Researcher: The target is a bacterial DUF4160 domain-containing protein: MSPTVLRLGAYRFFFYSREESKPHVHVEEGNNTAKFWIEPVELAESHGFTTRKLHKIEQLVEDNVDLILKEWRGFHA

The starting antibody Fv, numbered sequentially along each of its heavy (HC) and light (LC) chains, is: VH: EVQLVQSGAEVKKPGSSVKVSCKASGGLDFSYSISWVRQAPGQGLEWMGGINLALDMANYAQKFQGRVTITADESTSTAYMELSSLRSEDTAVYYCARLRRSYTKAEVSWGQGTLVTVSS VL: NFMLTQPHSVSESPGKTVTISCTRSSGDIDAYSVYWYQQRPGSAPTTVIYRYDKRASGVPDRFSGSIDSSSNSASLTISGLKTEDEADYYCQSKDVNPPYKVFGGGTKLTVL

Structure prediction before any mutation:
């Protein structure tokens, strides 16, 4: 089960695994997926998204870093 | 230095609409959000709504849902707020505020305010 | 929806320290950011603190922000009070499901 962290428009931001790693968040829109590191915010992986959409998604991750980190620490506690 | 320049004061009759503009000299692209905030005489700040340019989505306070429309034009670096069905209680100074957010900094710039007076 | 509660007014003498509280009614104070704004009579607000504790450009270091997760509150602290600090101060936070923002009711600071 992949818990949702937040939804913004058509984007779902979620955590995929409980295995220890650097803080990150996954995002999906339909069949498109991406992974972003959080400290600092940086694209890690992408499938299906255009470069323009990835830049917009990066900004959305930046907007919500505090929430994502708080939820990450709770998820991996 | 970023400046947000708003359109001038307006006097409106009840039942009419007003559209306030807000031009951002430092630009307006998907790294920004615009909020619209009003302040009635002697009252505090009240968030009306805003637009997130990365989502190209506007969100509104429930109190204003159905009466307010917020838009932005990136090519002219200008945001707009239109409030319809005006009442005397809508007399206030209307501010725009621009937020740039990043992991390393986030800054909010405010416009000078636009007085809208609603009277018969 | 959540509320941000501030004291209506505070006062203190020049050179002293004042703290203005901002308590969030629901949702965690440490997840959604907190901003502080200063507004002098007849003027637009200006930003003092962004993202909990970071001073905006040009703001003296006698202004500081903090949060306390146990009381679900944020605080603006002004040390070395000066008469020019007399103003209204507003806290602001947000929620994201759905996105919206809320201002506190504002605090009138008097320096006597």
């Amino acid at each position: 089960m992949s818990p949702t962290v937040l939804r913004l428009g058509a984007y779902r931001f979620f955590f995929y695994s409980r295995e220890e790693s650097k803080p990150h968040v996954h995002v999906e829109e339909g069949n498109n997926t991406a992974k972003f590191w959080i400290e600092p915010v940086e694209l890690a992986e992408s499938h299906g998204f255009t470069t323009r959409k990835l830049h917009k998604i990066e900004q959305l991750v930046e907007d919500n870093v505090d929430l994502i980190l708080k939820e990450w620490r709770g998820f991996h506690a | 230095e970023v400046q947000l320049v708003q359109s001038g004061a307006e006097v409106k009759k009840p039942g009419s609409s007003v559209k306030v503009s807000c031009k951002a000299s430092g630009g307006l692209d998907f790294s920004y959000s615009i909020s619209w905030v009003r302040q009635a005489p002697g009252q505090g700040l009240e968030w009306m709504g805003g637009i997130n340019l990365a989502l190209d989505m506007a969100n509104y306070a429930q109190k204003f849902q159905g009466r307010v429309t917020i838009t932005a034009d990136e090519s002219t670096s200008t945001a707009y707020m239109e409030l319809s069905s005006l009442r005397s209680e809508d007399t206030a100074v209307y501010y725009c505020a621009r937020l740039r957010r990043s992991y390393t900094k986030a800054e909010v710039s405010w416009g000078q305010g636009t007085l809208v007076t609603v009277s018969s | 929806n959540f509320m941000l509660t501030q004291p209506h007014s505070v006062s203190e003498s020049p050179g002293k320290t004042v703290t203005i509280s901002c308590t969030r009614s629901s949702g965690d104070i440490d997840a959604y950011s907190v901003y502080w704004y200063q507004q002098r009579p007849g003027s637009a607000p200006t930003t003092v603190i962004y993202r909990y504790d970071k001073r905006a450009s040009g703001v003296p270091d006698r202004f500081s922000g903090s949060i306390d997760s146990s009381s679900n509150s944020a605080s603006l602290t002004i040390s070395g009070l000066k008469t020019e600090d007399e103003a209204d101060y507003y806290c602001q936070s947000k929620d994201v499901n759905p996105p919206y923002k809320v201002f506190g009711g504002g605090t009138k600071l008097t320096v006597l």

Modeller: All structures and changes in binding here are computed predictions, not measurements.

Researcher: LC K94, in CDR-L3, hydrogen-bonds to the backbone of target D63. What does K94H do?

Modeller: Predicted affinity is about the same, so the start remains the running best. Histidine makes no steady target contact, but LC S33 gains a hydrogen bond to target D66, which may compensate.

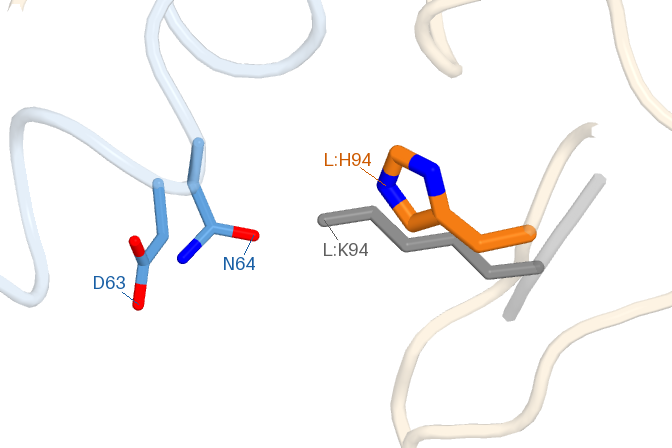
LC K94H near target D63 and N64, with the old side chain gray, the new one orange and target residues blue. The close-ups each come from a single predicted structure, whose polar contacts are dashed; some don't hold up in repeat predictions, and the text doesn't count them.

Researcher: In CDR-L1, LC A31 rests against target L67, and their backbones share a hydrogen bond. What about A31Q?

Modeller: The variant is predicted to bind far worse. The model cannot place it reliably; perhaps glutamine is too large for such a close backbone approach.

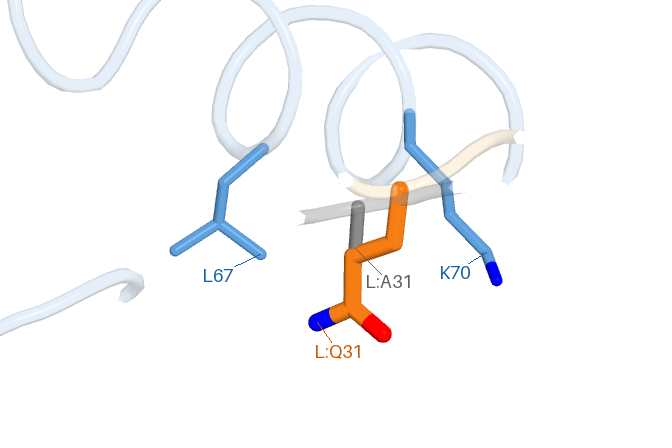
LC A31Q with target L67 and K70.

Researcher: HC N52, in CDR-H2, only grazes target L60 and D63. How does N52L fare?

Modeller: It is less likely to bind, by the model. No dependable binding arrangement emerges, so contacts cannot explain why.

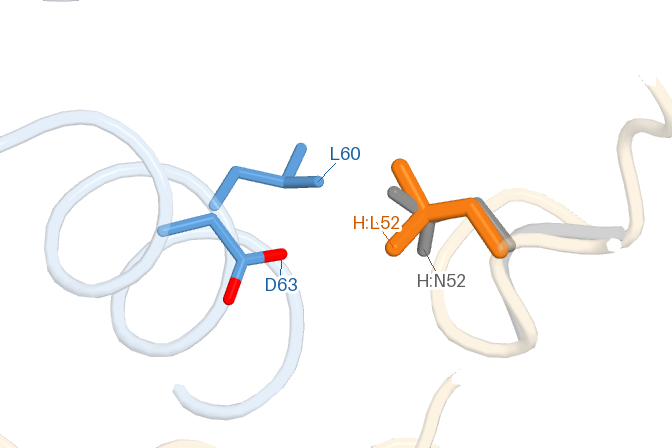
HC N52L with target L60 and D63.

Researcher: HC R101, in CDR-H3, hydrogen-bonds through its backbone to target Q59. It also lies against target D63 and bonds to that residue's backbone. And R101L?

Modeller: The modelled interface improves greatly, making this the running best. Leucine keeps the Q59 bond and D63 packing but loses the D63 bond. HC N52 now hydrogen-bonds to target D63, HC S31 meets target Q59 and HC Y103 meets target E39, while LC A31 loses its packing against target L67. Removing the long, charged arginine may let neighbouring loops settle.

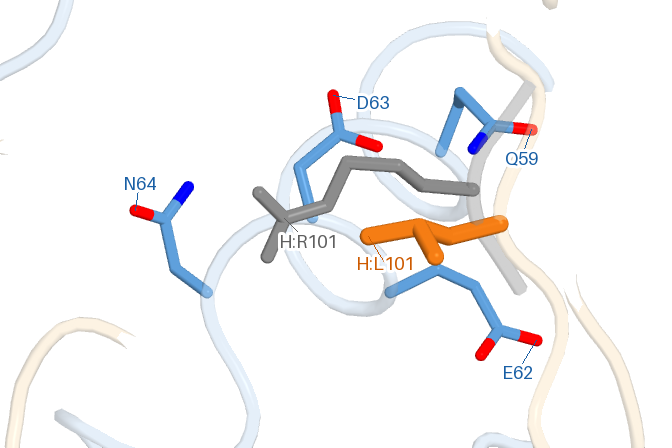
HC R101L with target Q59, E62, D63 and N64.

Researcher: LC K94 still bonds to the backbone of target D63. What happens with K94Y?

Modeller: Predicted binding is essentially unchanged, and lysine stays. Tyrosine merely brushes target D63, N64 and L67, while HC Y103 gains contact with target V65. The lysine's bond seems dispensable in this setting.

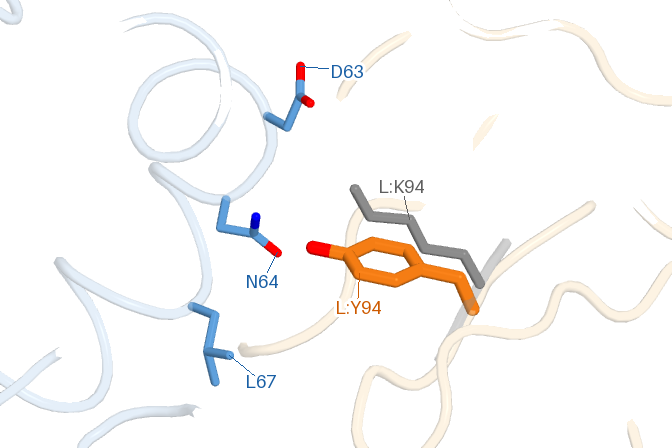
LC K94Y with target D63, N64 and L67.

Researcher: LC D28, in CDR-L1, sits against target K70 in a salt bridge. What about D28T?

Modeller: Predicted affinity holds level, and the edit is not kept. Threonine hardly reaches K70; nearby LC D30, which also pairs with that lysine, may suffice.

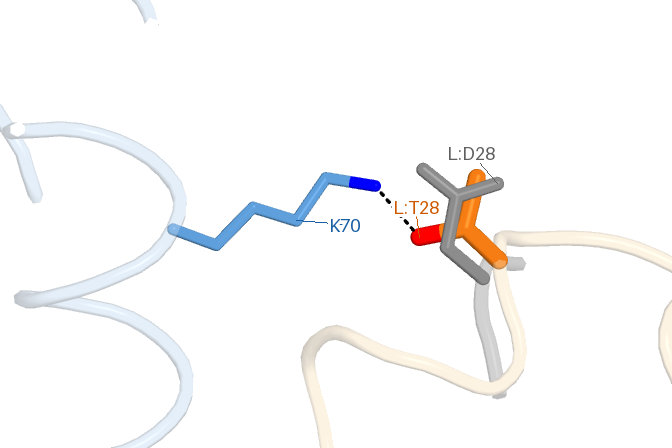
LC D28T with target K70.

Researcher: HC F30, in CDR-H1, leans on target H55 and K56. How does F30S compare?

Modeller: The variant is about as likely to bind, by the model, so phenylalanine stays. Serine keeps only the K56 contact, suggesting the ring adds little.

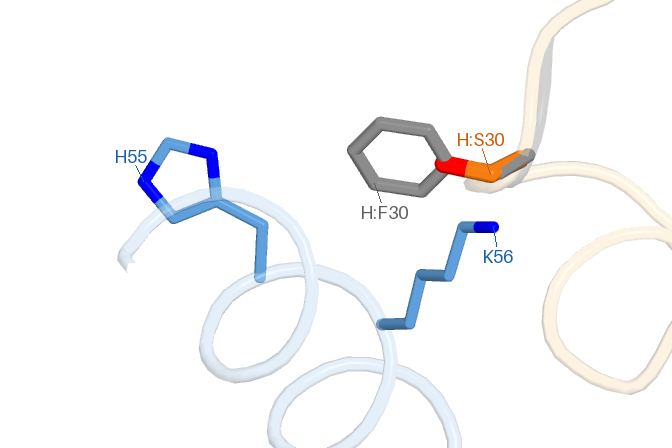
HC F30S with target H55 and K56.

Researcher: LC V96, in CDR-L3, lightly touches target N64 and L67. What does V96D do?

Modeller: The modelled interface deteriorates. Aspartate contacts target L6, and LC K94 gains a hydrogen bond to target N64, but placing a charge beside leucines probably costs more than these contacts return.

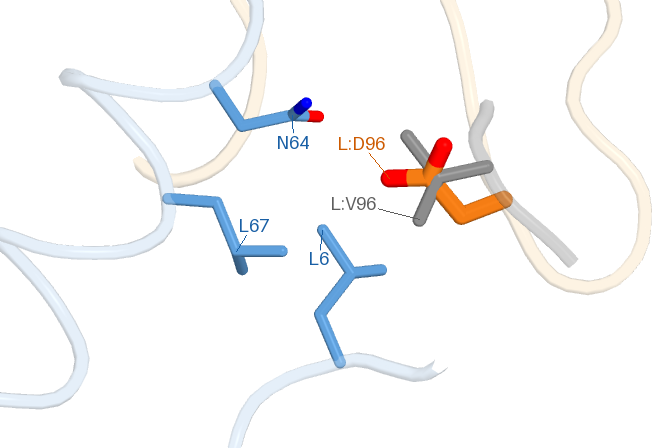
LC V96D with target L6, N64 and L67.

Researcher: LC Y52, in CDR-L2, lies against target D66. And Y52D?

Modeller: Predicted affinity is lower. Aspartate holds no lasting target contact, though HC A54 picks up target Q59. The likely costs are lost ring packing and repulsion from D66.

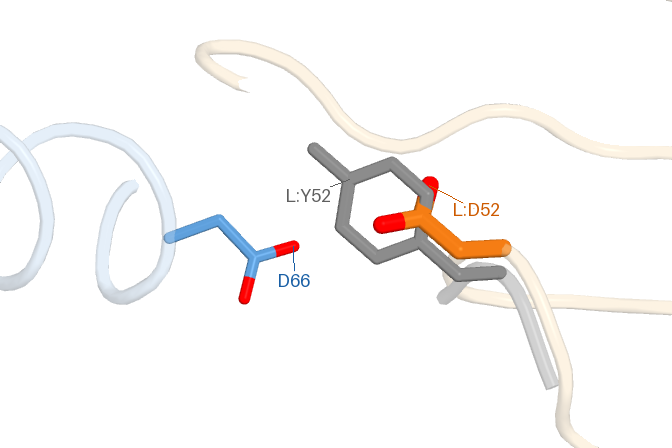
LC Y52D with target D66.

Researcher: HC L101 contacts target D63 and bonds through its backbone to target Q59. What about L101N?

Modeller: It is predicted to bind about equally well, and leucine stays. Asparagine keeps the backbone bond without the D63 packing, and HC Y103 gains contact with target V65. The earlier gain therefore seems to owe more to removing arginine than to adding a hydrophobic group.

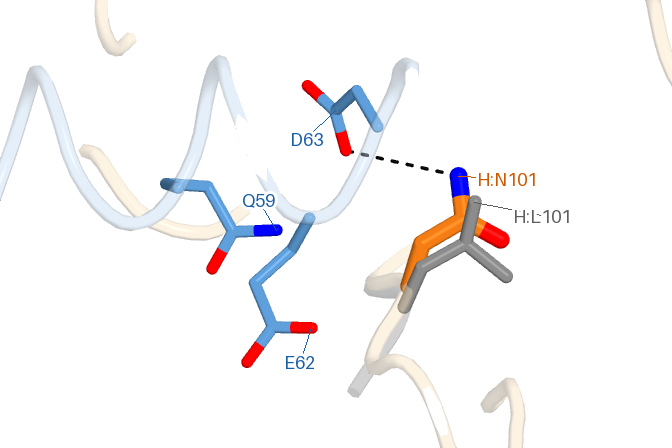
HC L101N with target Q59, E62 and D63.

Researcher: In the running best, HC N52 hydrogen-bonds to target D63. How does N52I fare?

Modeller: Predicted affinity is higher, and this becomes the running best. Isoleucine gives up the bond and only skims target L60, so contacts do not explain the gain. Its branching near the backbone may suit the loop better than leucine's shape, but the leucine variant still had HC R101, which clouds the comparison.

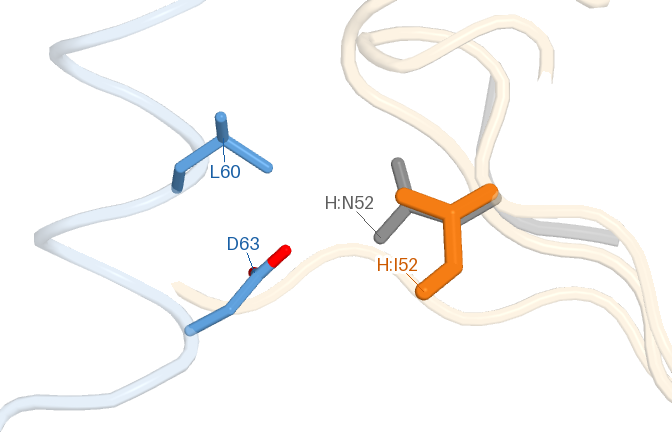
HC N52I with target L60 and D63.

Researcher: LC R51, in CDR-L2, forms a salt bridge with target D66. What happens with R51W?

Modeller: By the model, the variant is far less likely to bind. Its placement on the target is uncertain. Losing the positive charge, adding a bulky ring, or both could be responsible.

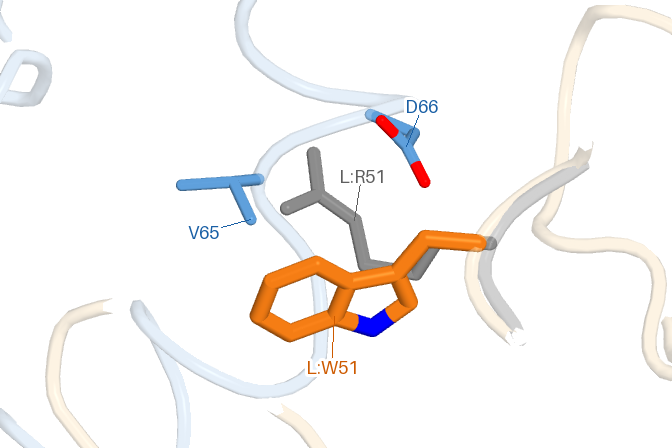
LC R51W, laid onto the earlier design's pose, with target V65 and D66.

Researcher: HC L99, in CDR-H3, has no consistent target contact. What does L99R do?

Modeller: The modelled interface improves, giving a new running best. Arginine forms a salt bridge with target D63, the likely source of the gain. HC L101 trades its bond to target Q59 for packing there and a backbone-to-backbone bond with D63. HC Y103 gains packing against target E62 and leaves target P40, while LC A31 loses contact with target K70.

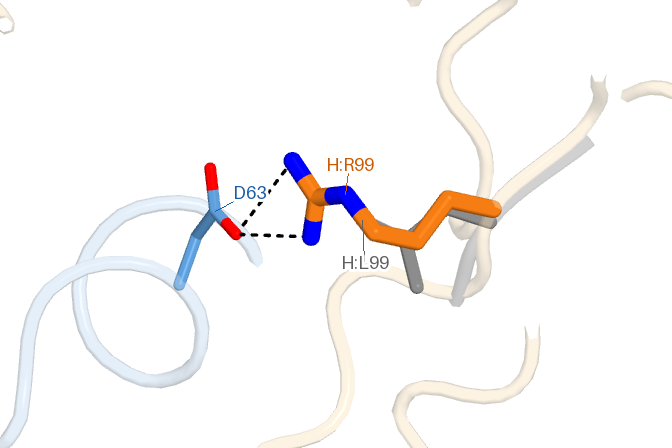
HC L99R with target D63.

Researcher: With HC L101 now against target Q59 and D63, and bonded to the D63 backbone, what about L101F?

Modeller: Predicted affinity is much lower. Phenylalanine touches both residues but loses the backbone bond, and HC Y103 loses its packing against target E62, although LC R51 regains a salt bridge with target D66. The ring probably pushes the loop out of position.

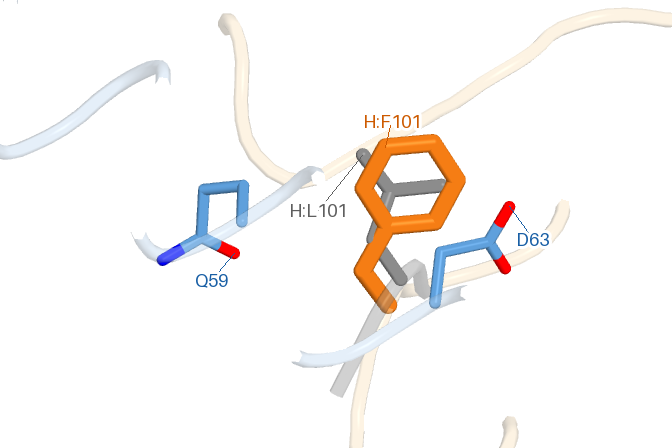
HC L101F with target Q59 and D63.

Researcher: And HC L101W, replacing that same leucine?

Modeller: This variant is predicted to bind far worse. Tryptophan's backbone bonds to target Q59 instead of D63. HC Y103 loses packing against target E62 and V65 and its hydrogen bond to target D66, while LC A31 regains target K70 and LC R51 bridges to D66. Large side chains, arginine included, seem to fit poorly here.

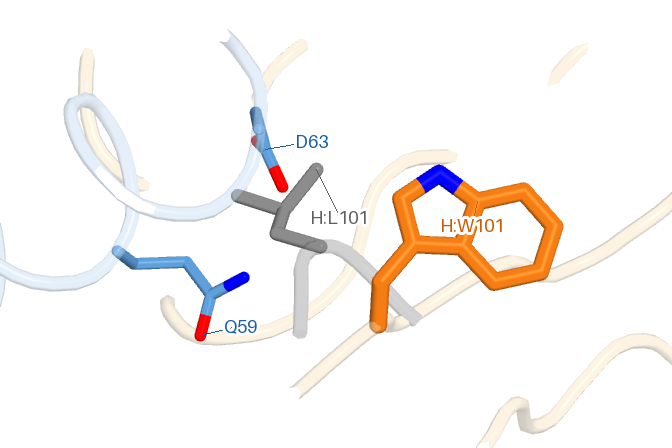
HC L101W with target Q59 and D63.

Researcher: HC Y103, in CDR-H3, lies across target E62, V65 and D66, with a backbone hydrogen bond to E62 and another hydrogen bond to D66. How does Y103K compare?

Modeller: The modelled interface deteriorates. Lysine retains only the V65 contact, and HC L101 loses its backbone bond with target D63, though LC R51 bridges to D66. Even between acidic residues, a positive charge apparently cannot replace tyrosine's ring and hydroxyl.

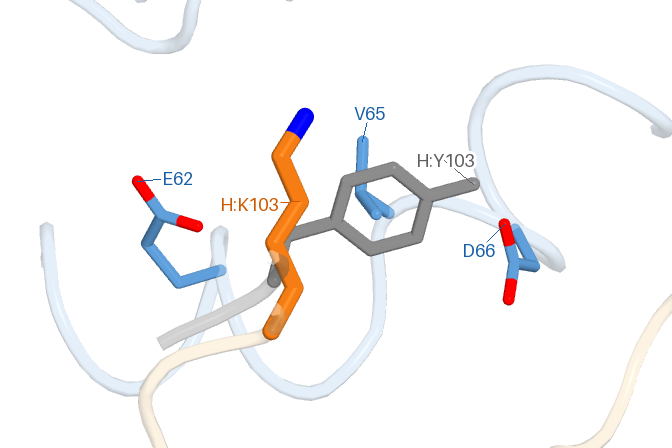
HC Y103K with target E62, V65 and D66.

Researcher: In the running best, LC R51 only just reaches target D66. What does R51E do?

Modeller: Predicted affinity is far lower, and the model finds no convincing placement. Glutamate may be repelled by D66 and its acidic neighbours. Together with the tryptophan variant, this suggests arginine matters even without a steady salt bridge.

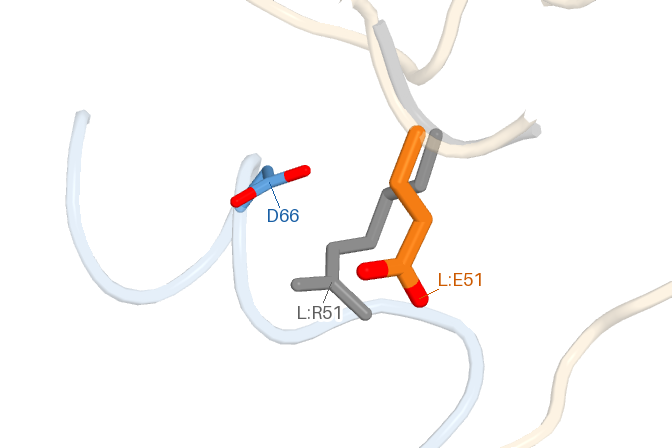
LC R51E, laid onto the earlier design's pose, with target D66.

Researcher: Which design is best overall?

Modeller: The one carrying HC N52I, L99R and R101L, which has a confidently modelled interface and is predicted to bind far better than the start: VH: EVQLVQSGAEVKKPGSSVKVSCKASGGLDFSYSISWVRQAPGQGLEWMGGIILALDMANYAQKFQGRVTITADESTSTAYMELSSLRSEDTAVYYCARRRLSYTKAEVSWGQGTLVTVSS VL: NFMLTQPHSVSESPGKTVTISCTRSSGDIDAYSVYWYQQRPGSAPTTVIYRYDKRASGVPDRFSGSIDSSSNSASLTISGLKTEDEADYYCQSKDVNPPYKVFGGGTKLTVL

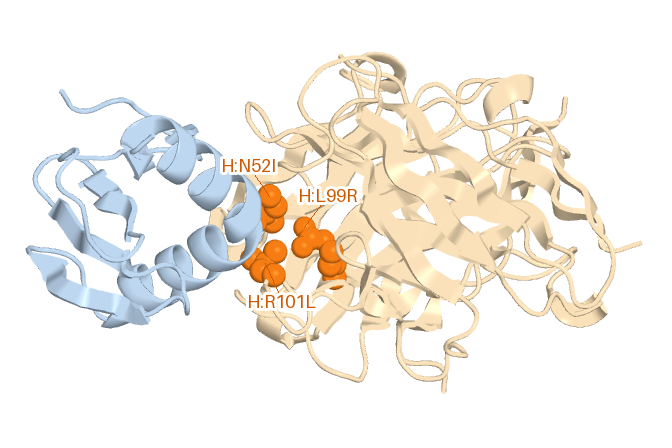
The final complex, with the target pale blue, the binder pale orange and side chains that differ from the start as orange spheres.

Researcher: What does this target want from a binder?

Modeller: The predictions favor a close fit to its acidic helical stretch of E62, D63 and D66. That means arginine at HC 99 to pair with D63, a medium-sized leucine or asparagine at HC 101, tyrosines at HC 103 and LC 52, and arginine at LC 51. They also favor isoleucine at HC 52, a small alanine at LC 31 against target L67, and nonpolar valine at LC 96 beside target L6.

HC A54 and L55 cover target L60, with HC L55 also reaching target L8 and Y11, though no variant tests them. HC 30, LC 28 and LC 94 tolerate the edits tried, but LC K94 adds a salt bridge to target D63 in the final design, so its tolerance may not carry over.

The predictions disfavor bulky side chains at HC 101, glutamine at LC 31, lysine at HC 103, tryptophan at LC 51, and negative charges at LC 51, 52 or 96.